Client: The site on my target, a bacterial C2H2-type domain-containing protein, features a phenylalanine on a strand, with loops around it.

The target sequence is: MYKCPVCGYKGLEAPPYESGSPSFEICPSCGTEFGYDDAETDHATLRHVWIEAGAKWWSSSTCPPPGWNPYEQLREAKLPSN

My starting nanobody, numbered sequentially rather than by an antibody scheme, is: QVQLQESGGGLVQAGGSLRLSCAASGSISSVNLYGWYRQAPGKEREQVAGINKADLTKYADSVKGRFTISRDNDTVYLQMNSLKPEDTAVYYCAASERRSPLSGEREYYWGQGTQVTVSS

Here is the predicted structure of the unmutated complex.
Amino acid sequence: MYKCPVCGYKGLEAPPYESGSPSFEICPSCGTEFGYDDAETDHATLRHVWIEAGAKWWSSSTCPPPGWNPYEQLREAKLPSN
Amino acid sequence: QVQLQESGGGLVQAGGSLRLSCAASGSISSVNLYGWYRQAPGKEREQVAGINKADLTKYADSVKGRFTISRDNDTVYLQMNSLKPEDTAVYYCAASERRSPLSGEREYYWGQGTQVTVSS
């Protein structure tokens, strides 16, 4: 399990990047597709946009982990919440 | 609907080369990722290479330096050099749309596959 560099979600199946190659995985928490959304936009900007939109769980077909709180997720990952 | 048509498979001696092609048609405007997968008898299908519409690429470690994925509009290629008997498999072209929040998981369209056989 790997951590999303945008939102701190810890359940990614592959590292977002490995030897410079994207995973093409989509984070279910923030909806970032590695190799697409972050090709021309840095992760801090993507995080800011997600937070301003309400830091909502992105996926409609999967459930957040029990007790999921996006601000606790950011804090545990040592990522800014502002 | 996305339709994928592979071509270029065949029989080749070890050390040889093949070039696979995949023509995509149909409702392809929303496709943002193409890939090649392969499945040998008795094994699970595995990713060989991927390319997105920004032309970023990914390769399985077993093919790095030998295989090259490329794209020309809606045609995707796999150049396979220095082929080994271990590369023998059915090769499938795959395409995926940008996943919406409603889908939850990335879903793929698949071609019918093309056989690649590498003899020693």

Consultant: That is the target's Phe24, which the binder's Leu33, Asn52 and Lys58 lie against. All structures and binding outcomes here are computed predictions, not measurements.

Client: The first round is A54L. The binder's Ala54, in CDR2, has no steady contact with the target.

Consultant: It outperforms the start by a wide margin in silico and becomes the best design so far. Leu54 packs against the target's Tyr36, probably burying aromatic surface that alanine cannot reach.

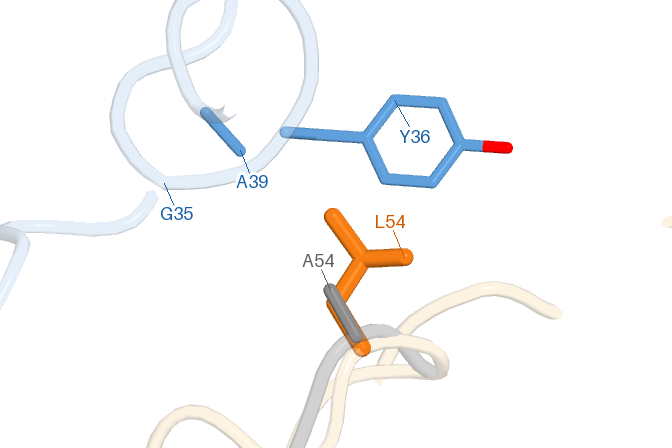
A54L beside Gly35, Tyr36 and Ala39, with the old side chain gray, the new one orange and target residues blue. Only one of the repeated predictions is pictured each time, with dashes for its possible hydrogen bonds; a bond that most other predictions lack is treated as absent in the text.

Client: What about N32K in CDR1, where Asn32 hydrogen-bonds to the target's Glu33?

Consultant: The predicted effect is negative, so Asn32 stays. Lysine rests on Tyr36 instead of pairing with Glu33, and the binder's Thr57 loses its backbone hydrogen bond to the target's Ser21. The shorter amide seems better placed.

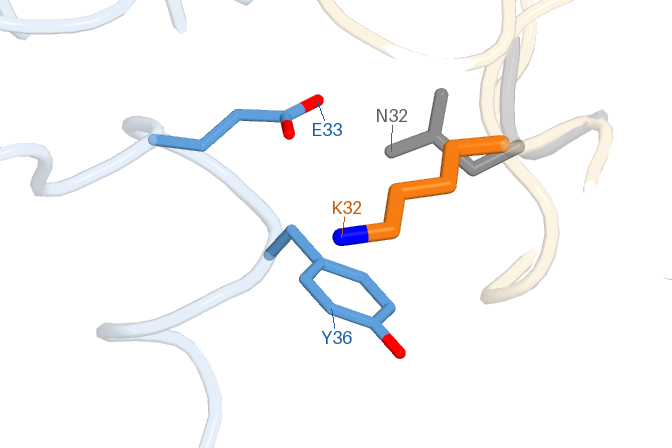
N32K with the target's Glu33 and Tyr36.

Client: Next come N52Q and R99E. Asn52 touches the target's Phe24 and hydrogen-bonds to its Gly35 backbone; Arg99, in CDR3, lies against its Ile26.

Consultant: This is a far poorer predicted binder, with no reliable placement on the target. Glutamine may overshoot the backbone bond, or glutamate may be repelled by nearby acidic residues; the pair cannot be separated.

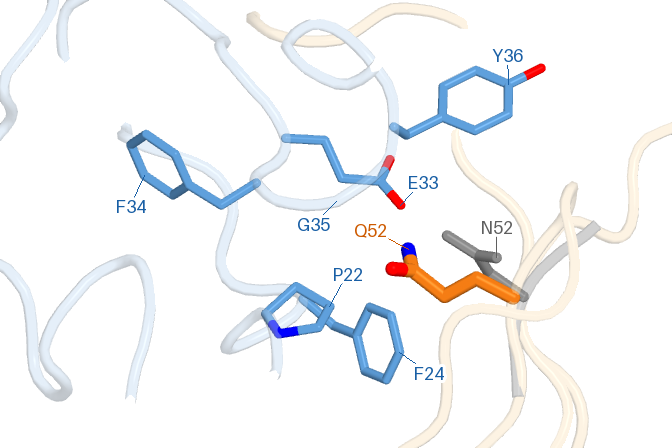
N52Q laid onto the earlier pose, near the target's Phe24 and Gly35.

Client: And K58F? Lys58, in CDR2, rests against the target's Phe24.

Consultant: It underperforms badly in silico, and the complex becomes uncertain. Two aromatics might seem natural partners, but a rigid ring may not fit where lysine's flexible chain does.

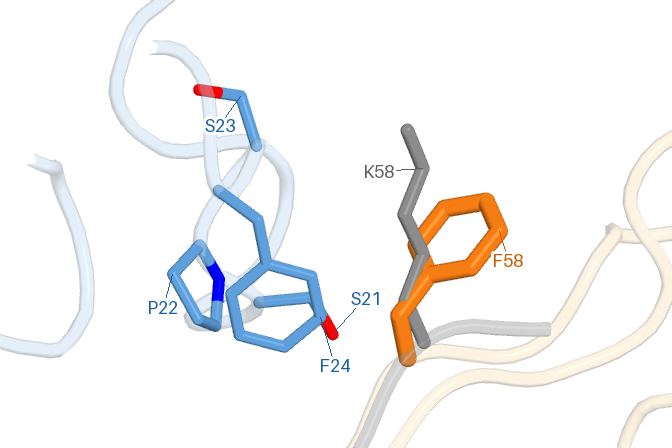
K58F near the target's Ser23 and Phe24.

Client: Take L56V with S100R. Leu56 covers the target's Pro22 and Gly35, while Ser100 grazes its Trp58.

Consultant: The predicted effect is strongly negative. Val56 keeps only Pro22, Arg100 finds no steady partner, and Thr57's bond to Ser21 disappears. Valine may be too short to span the patch, though arginine could share the blame.

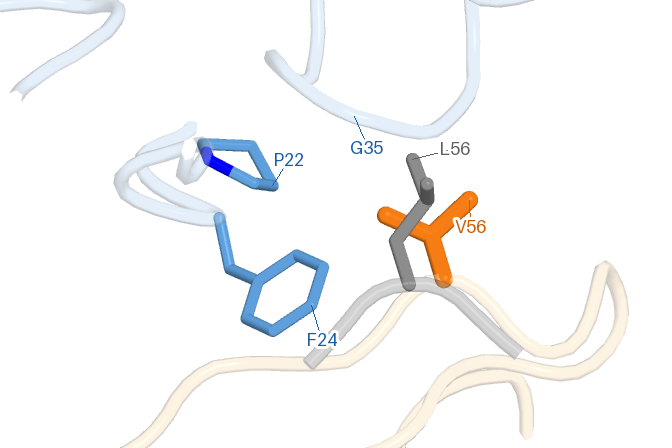
L56V with the target's Pro22, Phe24 and Gly35.

Client: How about L56Q with R99I, replacing the same leucine and the arginine on the target's Ile26?

Consultant: That variant falls far behind in silico and has no trustworthy pose. A polar amide plausibly suits the proline surface less than leucine does, but losing Arg99 may also matter.

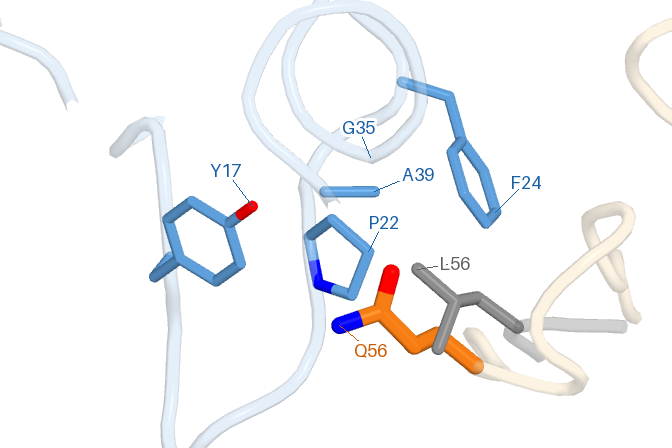
L56Q near the target's Pro22 and Gly35.

Client: Now N32K joins P101W. Asn32 bonds to the target's Glu33; Pro101 sits against its Trp58 and makes a backbone hydrogen bond to its Ser60.

Consultant: Together they give a much poorer predicted binder, without a dependable pose. N32K is already unfavorable alone, and a bulky tryptophan may further disturb CDR3.

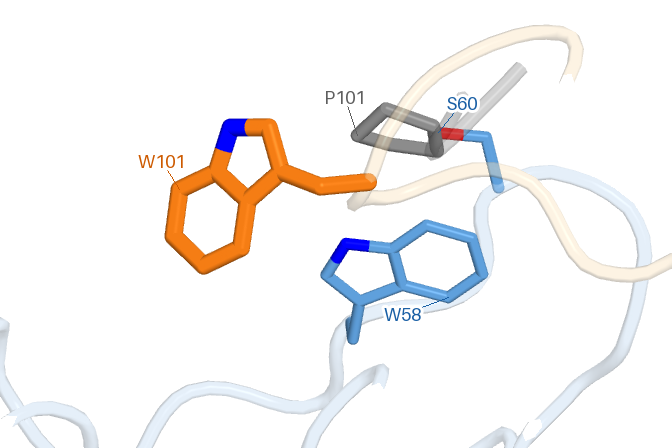
P101W laid onto the earlier pose, by the target's Trp58 and Ser60.

Client: What of L33I and L56I? Leu33 contacts the target's Phe24, and Leu56 its Pro22 and Gly35.

Consultant: The pair underperforms heavily in silico. Ile33 still meets Phe24, but Ile56 loses Gly35, and Thr57's bond to Ser21 goes too. This echoes valine, suggesting that branching next to the backbone fits position 56 poorly.

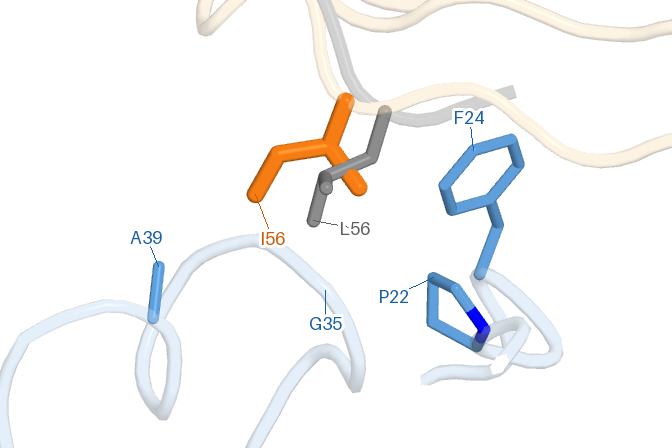
L56I with the target's Pro22, Phe24 and Gly35.

Client: Then L33I with P101E, changing the leucine on the target's Phe24 and the proline at its Trp58 and Ser60?

Consultant: The predicted effect is negative. Ile33 retains Phe24, and the binder's Lys58 gains a hydrogen bond to the target's Ser23 backbone, but Glu101 only brushes Ser60. The lost Trp58 packing may contribute.

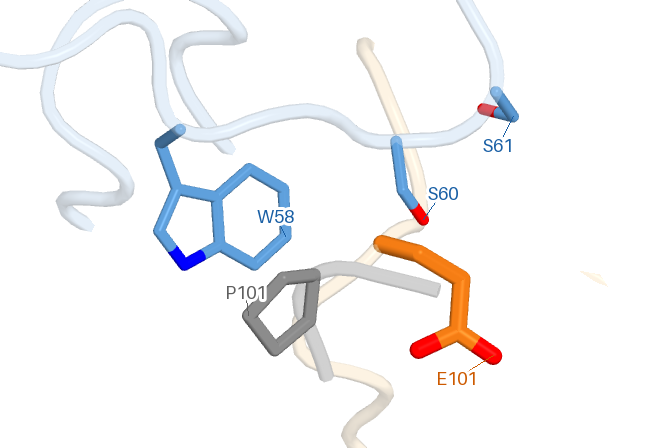
P101E near the target's Trp58, Ser60 and Ser61.

Client: And L33F alone, again at the leucine touching the target's Phe24?

Consultant: It is a far poorer predicted binder, and its position on the target is unresolved. As with K58F, the space around Phe24 appears ill suited to another ring.

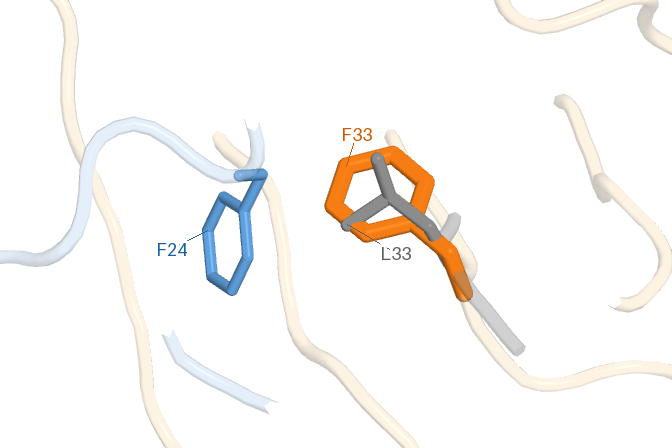
L33F beside the target's Phe24.

Client: Consider L54W with S103Y. Leu54 lies on the target's Tyr36, and Ser103's backbone hydrogen-bonds to its Ser61.

Consultant: This underperforms in silico. Trp54 reaches Tyr36, Ala39 and Glu40, and new contacts appear elsewhere, including the binder's Glu105 against the target's Trp58. Tyr103 loses the Ser61 bond and merely skims Ser60. That loss may count, but the contacts don't clearly explain the result.

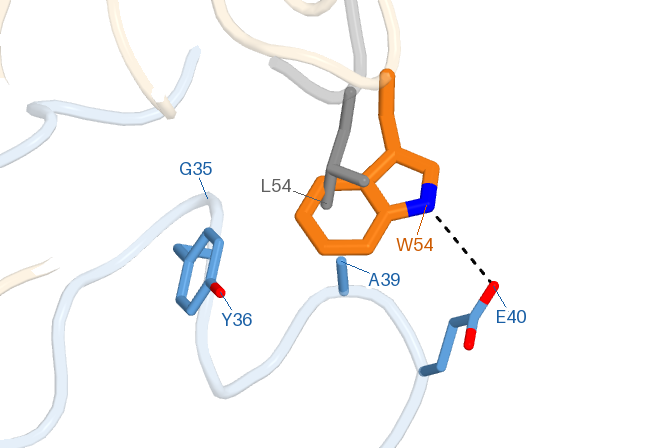
L54W with the target's Tyr36, Ala39 and Glu40.

Client: What does L54V do to that leucine on Tyr36?

Consultant: Its predicted effect is sharply negative. Valine loses Tyr36 and scarcely meets Gly35, so being hydrophobic is apparently insufficient without the reach.

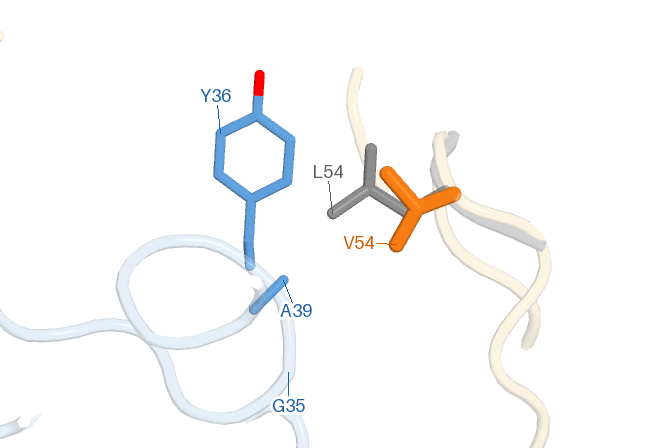
L54V near the target's Gly35, Tyr36 and Ala39.

Client: Next are L102M and S103G in CDR3. Leu102 lightly touches the target's Ser60 and Ser61, and Ser103 has its backbone bond to Ser61.

Consultant: This is a better predicted binder, and both mutations enter the best design so far. Met102 grazes Trp58, Gly103's backbone bonds to Ser60, and the binder's Asn32 gains packing against Tyr36. Glycine's flexibility may let the loop settle differently, though neither mutation is isolated.

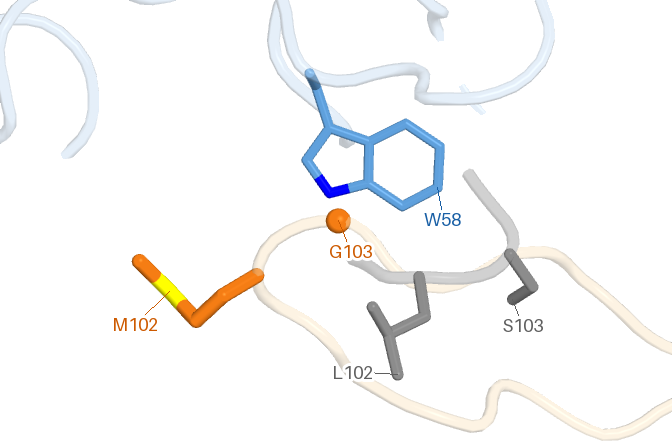
L102M and S103G near the target's Trp58, with the old binder laid onto the new pose.

Client: What about R98Y with P101L? Arg98 forms salt bridges with the target's Glu33 and Asp37 and hydrogen-bonds to its Gly31 backbone. Pro101 by now has no steady contact.

Consultant: The variant outperforms the best design so far in silico and replaces it. Tyr98 packs against Tyr36 and Asp37 and hydrogen-bonds to Asp37, while Leu101 has no lasting partner. Ring packing plus a polar bond may outweigh the salt bridges, but leucine could also help by altering the loop.

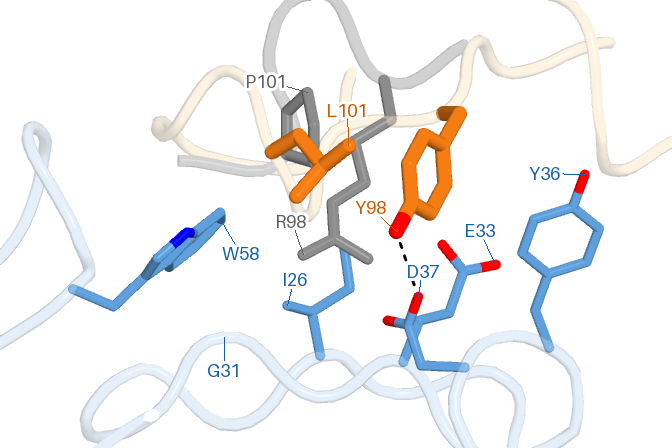
R98Y and P101L with the target's Glu33, Tyr36, Asp37 and Trp58.

Client: Suppose L54A and G103S restore two starting residues. Leu54 is on the target's Tyr36, and Gly103 now just brushes its Trp58 and Ser60.

Consultant: The predicted effect is severely negative, leaving no credible pose. Giving up the Tyr36 packing is a likely cause, and serine may also restrict the loop.

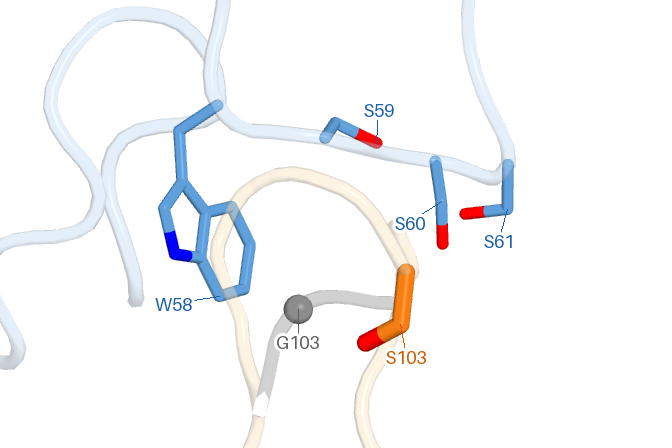
G103S laid onto the earlier pose, near the target's Trp58 and Ser60.

Client: And Y98F with R99K? Tyr98 contacts the target's Tyr36 and bonds to its Asp37; Arg99 only skims its Ile26, Glu33 and Trp58.

Consultant: Conservative as they look, they make a much poorer predicted binder whose pose is uncertain. Phenylalanine lacks the hydroxyl to bond with Asp37. Yet every variant replacing Arg99 also fares badly, always with a second mutation, so either could be responsible.

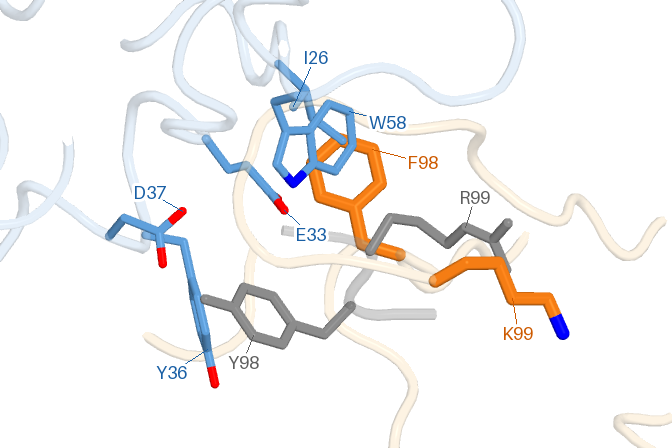
Y98F and R99K laid onto the earlier pose, near the target's Ile26, Tyr36 and Asp37.

Client: How does L54A fare with E105D? Leu54 rests on the target's Tyr36, and Glu105's backbone bonds to its Ser61.

Consultant: It underperforms greatly in silico. Asp105 still bonds to Ser61, but Ala54 makes only glancing contact with Gly35 and Ala39, and the binder's Arg106 comes off the target's Ile26. Both packing losses probably hurt.

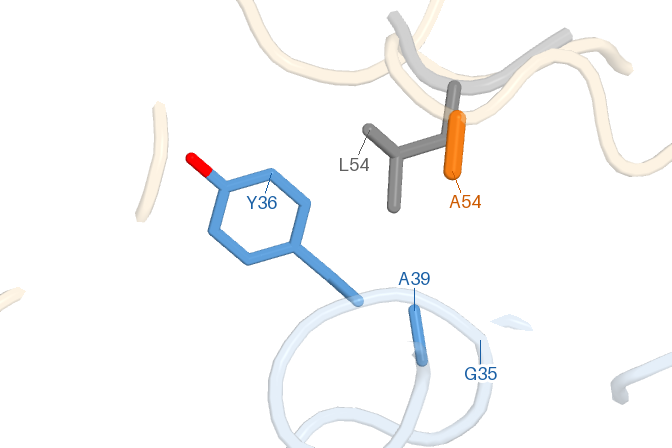
L54A near the target's Gly35, Tyr36 and Ala39.

Client: And L54M with G103S, replacing the leucine on the target's Tyr36 and the glycine near its Trp58 and Ser60?

Consultant: Here the predicted effect is strongly negative, with no convincing pose. Methionine has the length but may lack leucine's shape; alternatively, the serine may be the problem.

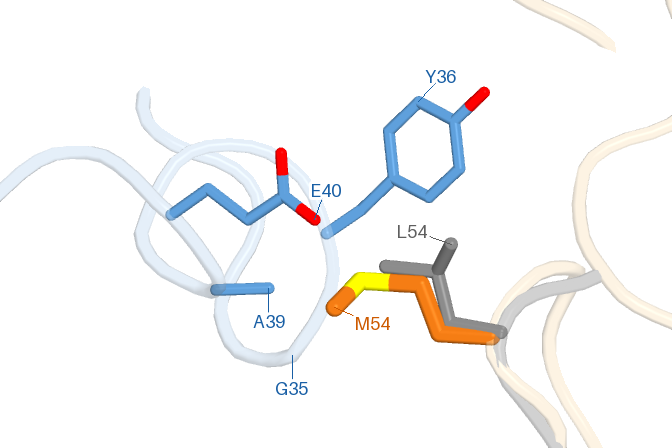
L54M laid onto the earlier pose, near the target's Tyr36 and Ala39.

Client: Which design is best overall?

Consultant: The one carrying A54L, R98Y, P101L, L102M and S103G. It is a far better predicted binder than the start, with a confidently modelled interface.

Its sequence is: QVQLQESGGGLVQAGGSLRLSCAASGSISSVNLYGWYRQAPGKEREQVAGINKLDLTKYADSVKGRFTISRDNDTVYLQMNSLKPEDTAVYYCAASEYRSLMGGEREYYWGQGTQVTVSS

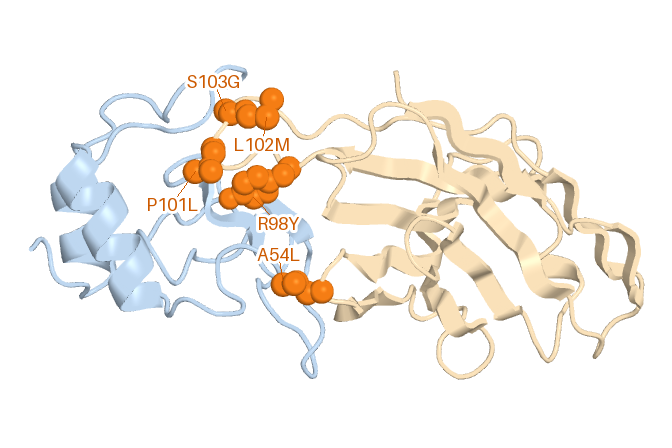
The final complex, with the target pale blue, the binder pale orange and the changed side chains as orange spheres.

Client: So what does this target want from a binder?

Consultant: The predictions favor close packing around two of its aromatics. At Tyr36, the clearest lesson is leucine at binder position 54, joined by Tyr98, which also bonds to Asp37. Around Phe24, they favor Leu33, Asn52 and Lys58, with Leu56 spanning the target's Pro22 and Gly35. The target's Glu33 takes a hydrogen bond from Asn32 and a salt bridge from Arg106. Its Trp58 and Ser61 are met through the CDR3 backbone, where keeping Gly103 and Arg99 looks prudent, although the evidence comes from paired mutations.

The predictions argue against rings at binder positions 33 and 58, lysine at 32, short side chains at 54 and, less certainly, valine, isoleucine or glutamine at 56.